User: The target is an AraC-type arabinose-binding/dimerisation domain-containing protein from the Terrabacteria group, and the binder is a 69-residue minibinder.

Target sequence: MAQWRPDDSLLDRNAKGELKGARKVNEVLRKGGIRRANRVTTSRDPGMTAAKNALKRTGMPAGVEQWQLPVALPLDNLLVFTSRMKRGAAVPEHVHRVWVFRVIITGSLKYGGQTLKPGDWMLVPPGQSYSIKAGSGGCTILYAHCMVPEPPAPPGPGPSRLPSG

Starting design: MKRRRKEAEEAMKQAMEQLKKYKREYKKADGNGDSYERYAELSEKMIEAQIIIIIALFIIMQADDDDDR

This is the structural model for those sequences.
Amino acid sequence: MAQWRPDDSLLDRNAKGELKGARKVNEVLRKGGIRRANRVTTSRDPGMTAAKNALKRTGMPAGVEQWQLPVALPLDNLLVFTSRMKRGAAVPEHVHRVWVFRVIITGSLKYGGQTLKPGDWMLVPPGQSYSIKAGSGGCTILYAHCMVPEPPAPPGPGPSRLPSG
Amino acid sequence: MKRRRKEAEEAMKQAMEQLKKYKREYKKADGNGDSYERYAELSEKMIEAQIIIIIALFIIMQADDDDDR
């Protein structure tokens, strides 16, 4: 039975250690002429709608849309997205190799027997299998991949390796 | 509304600085051969800082949406 799986390629790092997702945001902003200045920026600034649309992910389950946030954060271990789930949409059982954090912006999200409402959140550790379903009115979500260094392996008979960071 | 956004922006800035600090501490601990427990502690502090950043972004996005009214 074929099972939907997330596309984790945005987590891939190049030889310099830069996340593919972060490089994609920077490239989209650059191509759109969006300059970083020490001033207030908003989603209403010229070019931001086009930048968001250029950052839309593909391969999402039916009724689920997700975009990278079109903001270049000066961090190499956090990717931020917004997500929209239509009524009836579900993300089937899956895992991530990083921490996943969600905050409900509008509507509701169901996890197990719980209904999460605006301001509620869920945090999923790496390797934990889970599924989610939009509430009856759908939902919008602030979503993040949170990367932390993996602790060194416990001492053993073979050589130990430090986590990549 | 503007006060809440300002507080969220300051919290985000502080959390980003903390995250950079913990990353440096991780590198130093690695070079010193520190214990597995120290690495785990630093990793937990990094995830906590990331959560604060995301909550701050949520607050900022809500203030931005209110300004549309």

How does this design sit on the target?

Model: It has two helices and finds no reliable position on the target. All structures and binding effects here are computed, not measured, and may be mistaken.

User: What do Y36→L and I53→W do together?

Model: Both are in the binder's second helix, with no known target partners. Predicted binding is about the same. The candidate has no dependable placement either, and the starting design stays.

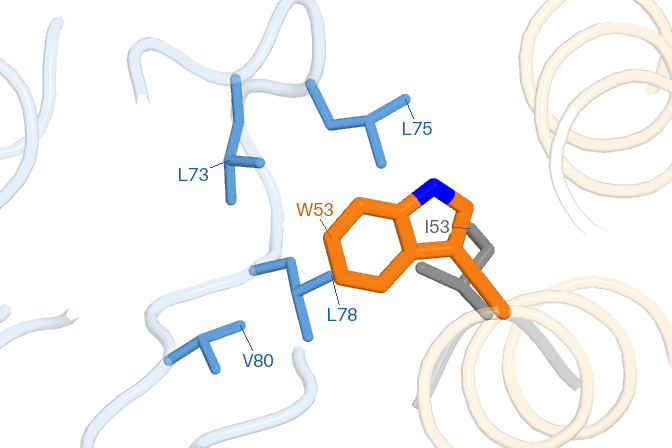
Binder change I53→W near target L73, L75, L78 and V80, with the old side chain gray, the new one orange and target residues blue. The close-ups each come from a single predicted structure, whose polar contacts are dashed; the description keeps to bonds found in a majority of the models.

User: And L57→D, further along that helix?

Model: L57 has no contacts that can be trusted. Predicted affinity decreases with aspartate, so leucine stays. A charge may be unwelcome here, but the placement remains too uncertain to tell.

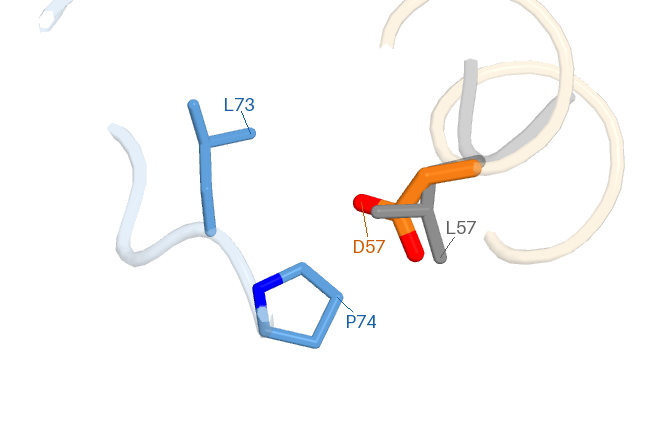
L57→D with target L73 and P74, the old binder overlaid on the new pose.

User: What about I54→R with D64→E?

Model: Neither second-helix residue has an established partner. This candidate is a poorer predicted binder and is dropped. Trading a hydrophobic side chain for a charged one is the more drastic change, but it is not tested alone and no reliable structure explains the result.

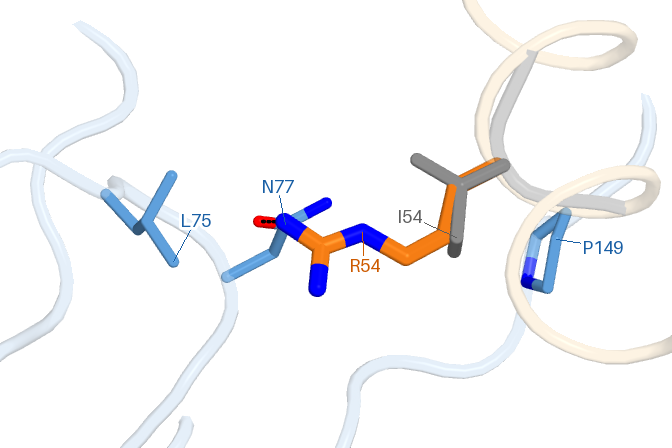
I54→R with target L75, N77 and P149, the old binder overlaid on the new pose.

User: How does D30→P fare?

Model: D30, late in the first helix, also lacks known contacts. Predicted affinity is essentially unchanged. The binder's position is still unresolved, and proline is not kept.

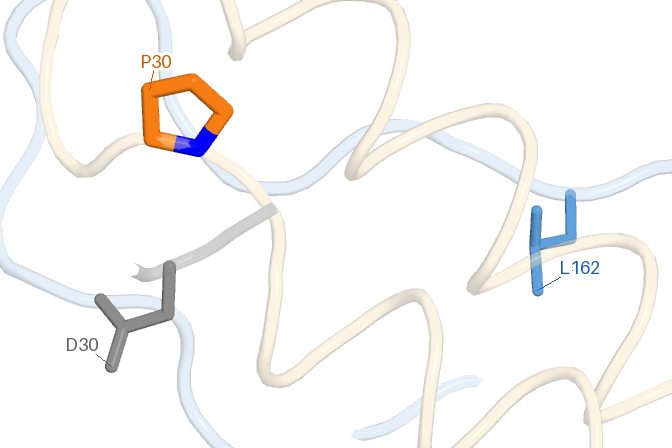
D30→P with target L162.

User: What happens with L57→I?

Model: The leucine, still without a defined partner, gives way to its isomer. Predicted binding is stronger, and this becomes the best design so far. The binder now takes a definite position, with I57 against L142 on a target strand. Since both side chains are hydrophobic, the earlier branch in isoleucine probably fits this surface better.

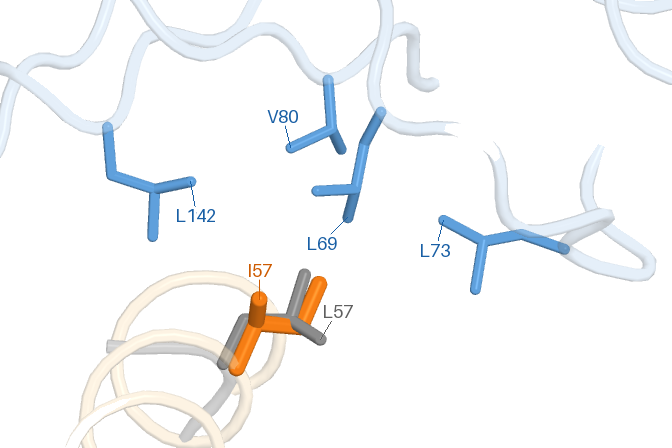
L57→I with target L69, L73, V80 and L142.

User: Building on that, what does Q50→Y do?

Model: Q50, midway along the second helix, hydrogen-bonds to the backbone of target N77 and M147 and lies against L78 and C146. With tyrosine, predicted affinity decreases sharply, so glutamine stays. The candidate loses its defined placement. A bulky ring probably cannot fit here or reproduce the amide's hydrogen bonds.

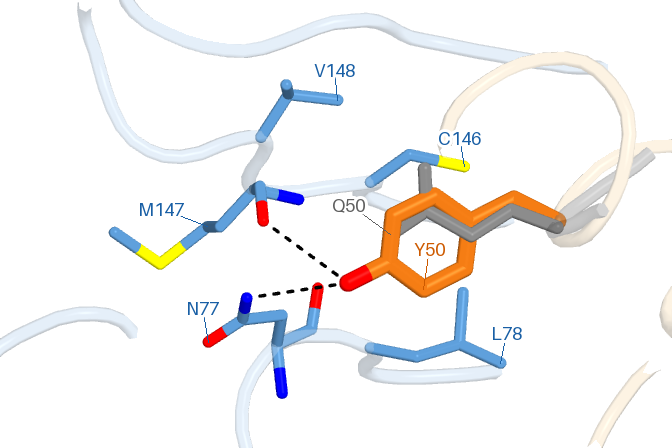
Q50→Y with target N77, L78, C146, M147 and V148.

User: And Y26→W with D30→V, in the first helix?

Model: Y26 rests on target P149 and hydrogen-bonds to its backbone, while D30 only grazes P152. The pair makes a better predicted binder, and both changes carry forward. W26 gives up the hydrogen bond but spreads over P149, E150 and P151, and V30 sits against P152. Elsewhere, binder M46 gains contact with target V148, and Q50 loses its bond to N77. Nonpolar surface plausibly suits this proline-rich loop, though neither change can be credited separately.

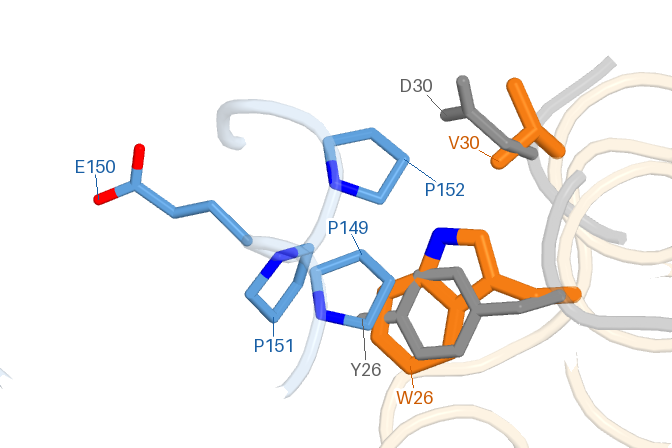
Y26→W and D30→V with target P149, E150, P151 and P152.

User: What does F58→R do?

Model: F58, in the second helix, covers target V103, I105 and G119. Predicted binding holds about level, and phenylalanine stays. R58 keeps the V103 contact and hydrogen-bonds to the backbone of I104, which may offset the lost packing.

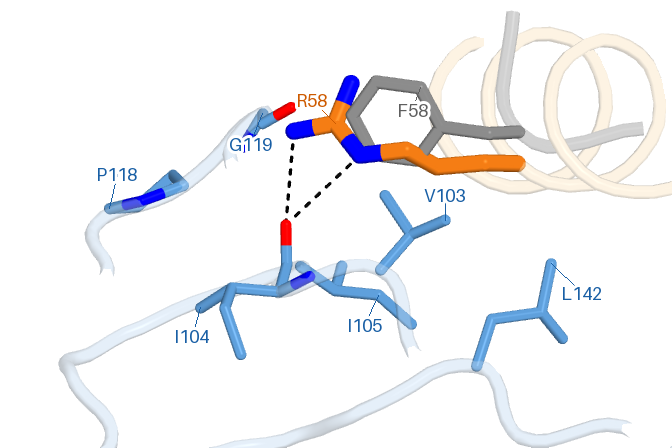
F58→R with target V103, I104, I105, P118, G119 and L142.

User: And Q62→R, one turn further on?

Model: Q62 makes no lasting contact with the target. There is no real change in predicted affinity, and arginine is not adopted. It finds no consistent partner either, which suggests the position is outside the interface.

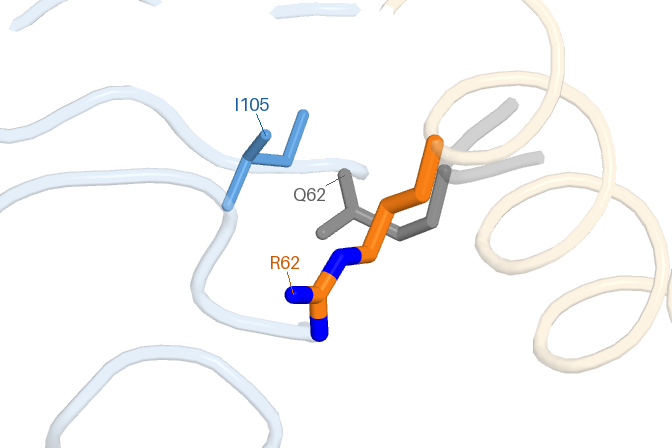
Q62→R with target I105.

User: What about K23→R together with Q50→I?

Model: K23, in the first helix, forms a salt bridge with target D76. Q50 touches C146 and bonds to the M147 backbone. Predicted binding is much weaker, and both changes are discarded. The binder no longer settles anywhere reliably. Arginine preserves the charge, whereas isoleucine's side chain cannot hydrogen-bond, so position 50 is the likelier cause, though this pair cannot prove it.

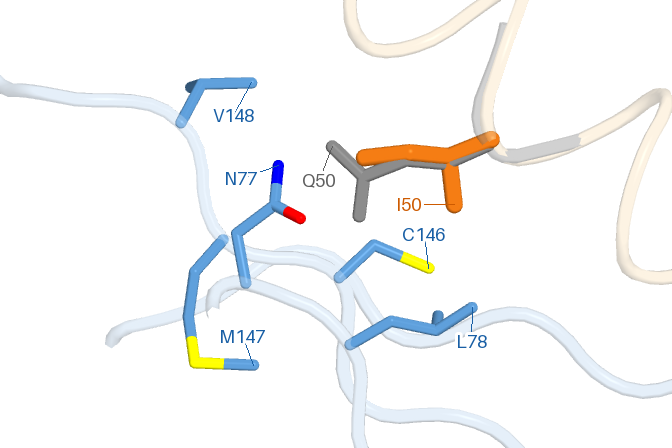
Q50→I with target N77, L78, C146, M147 and V148.

User: How do Q50→M and F58→G work out?

Model: They replace the glutamine that meets target C146 and M147, and the ring over V103, I105 and G119. The result is a poorer predicted binder, which is set aside. M50 fits against N77, L78 and C146 but has no backbone hydrogen bond, and G58 merely brushes I105 and L142. Either loss could matter, as could glycine's tendency to loosen a helix.

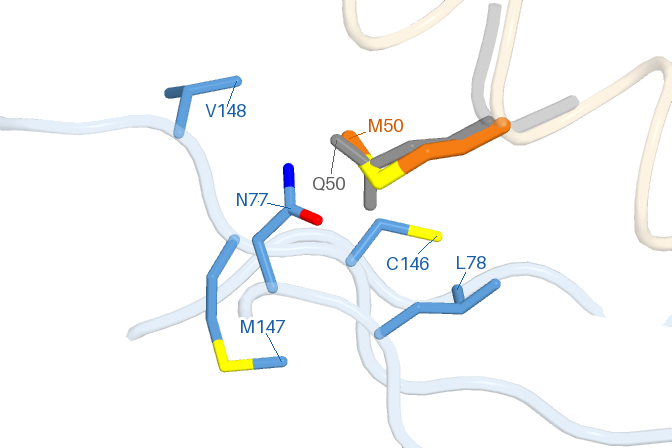
Q50→M with target N77, L78, C146, M147 and V148.

User: What does S43→I do?

Model: S43, in the second helix, touches target V148. Predicted affinity stays much the same, so serine remains. I43 reaches P151 as well as V148, but extra nonpolar contact alone seems to add little here.

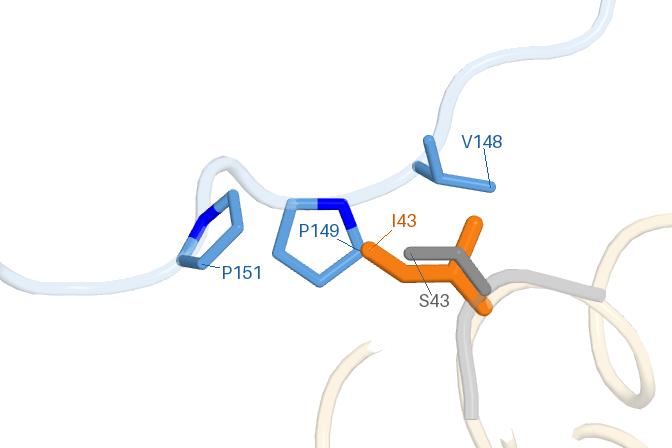
S43→I with target V148, P149 and P151.

User: And I57→A?

Model: I57 leans on target L142. Alanine gives a far poorer predicted binder, so isoleucine stays. The defined placement disappears, probably because a methyl group cannot fill the space. Along with the leucine and aspartate results, this suggests that size, shape and hydrophobicity all count here.

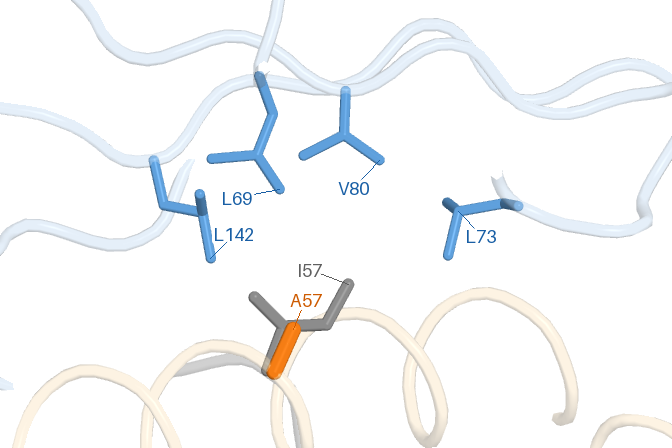
I57→A with target L69, L73, V80 and L142.

User: What about S43→R?

Model: The serine's contact is again with target V148. Predicted affinity increases, making this the best design so far. R43 lies along V148 and P151 and hydrogen-bonds to the backbone of P149. Isoleucine reaches the same nonpolar residues without benefit, so arginine's polar tip is the likely difference.

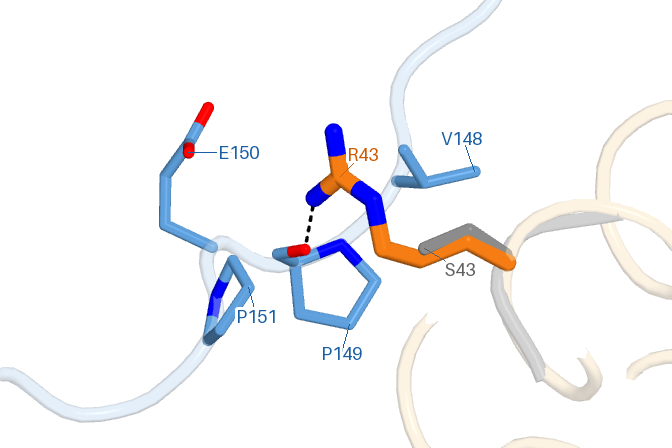
S43→R with target V148, P149, E150 and P151.

User: How does K20→Q fare?

Model: K20, in the first helix, has no persistent target partner. Predicted binding is neither clearly stronger nor weaker, and lysine stays. Q20 just skims target P74 and L75, probably too lightly to matter.

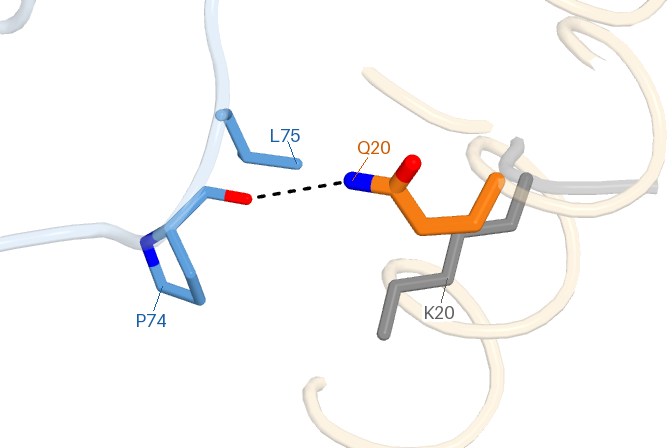
K20→Q with target P74 and L75.

User: And I47→L with I55→L?

Model: In the second helix, I47 contacts target W99 and V148, and I55 contacts F101. Predicted binding is stronger, and both leucines join the best design so far. L47 keeps W99 and trades V148 for C146, while L55 stays on F101. Binder Q50 regains its hydrogen bond to N77, though M46 loses touch with V148. The helix may seat more snugly, or benefit from leucine's greater helical preference, but the two contributions cannot be separated.

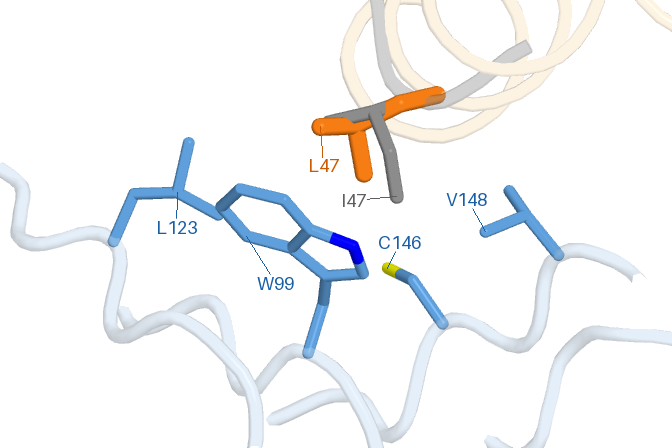
I47→L with target W99, L123, C146 and V148.

User: What do R43→S and F58→L do together?

Model: R43 lies along target V148 and P151, bonds to the P149 backbone and by now also forms a salt bridge with E150. F58 covers V103, I105 and G119. Predicted affinity decreases greatly, and neither change is kept. S43 hardly reaches V148 and P149, and L58 retains V103 and I105 but not G119. Binder I54 also loses target V80, and M61 loses L142. The earlier gain from S43→R suggests that removing arginine contributes, while the share due to L58 is unknown.

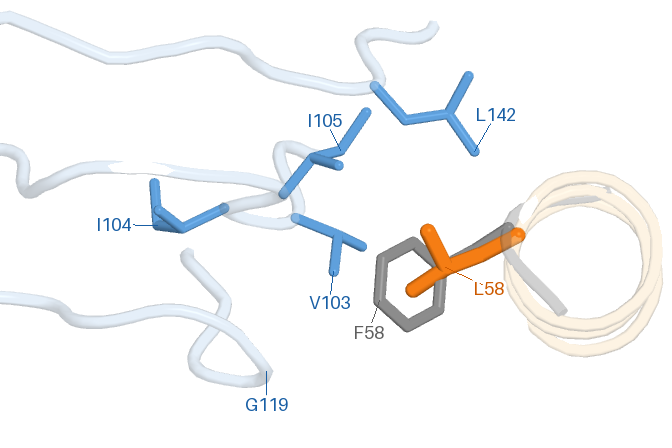
F58→L with target V103, I104, I105, G119 and L142.

User: Which design is best overall?

Model: The one carrying Y26→W, D30→V, S43→R, I47→L, I55→L and L57→I. Its predicted binding is far stronger than the starting design's, and its interface is modelled with confidence.

Final design: MKRRRKEAEEAMKQAMEQLKKYKREWKKAVGNGDSYERYAELREKMLEAQIIIILAIFIIMQADDDDDR

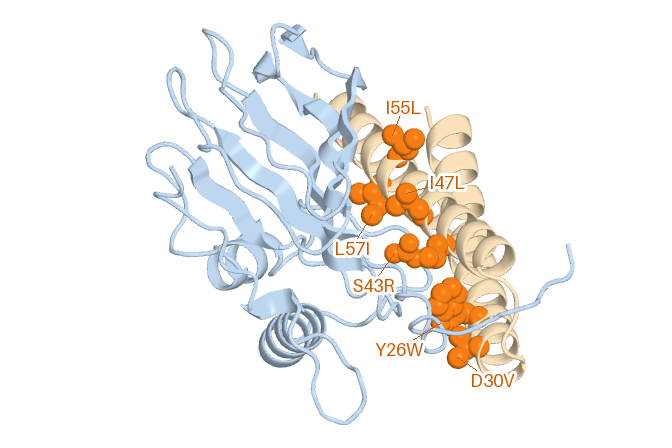
The whole final complex, with the target pale blue, the binder pale orange and the side chains that differ from the start as orange spheres.

User: So what does this target want from a binder?

Model: The predictions favor a helix with a hydrophobic face laid across the target's strands. Binder L47, I51 and L55 cover target W99, F101, L123 and C146. I53, I54, I57 and M61 meet the patch around L78, V80 and L142, and F58 covers V103 and I105. Position 57 is especially selective, with isoleucine preferred over leucine, alanine and aspartate.

Within that face, glutamine is favored at 50, where it bonds to the backbone of target N77 and M147. The target's proline-rich loop, P149 to P152, takes the rings of binder W26, Y36 and Y39, the nonpolar V30 and M46, and an arginine at 43 that offers both a hydrogen bond and a salt bridge. At the edges, binder M16 and L19 rest on target L75, while K23 and D68 pair with target D76 and R44, though none of these is tested alone.

The predictions argue against shrinking or charging 57, replacing Q50 with a ring or a nonpolar side chain, and giving up R43. Charge at 54 and smaller residues at 58 look risky, but appear only in paired changes. The substitutions at 20 and 62, which have little or no target contact, bring no predicted gain.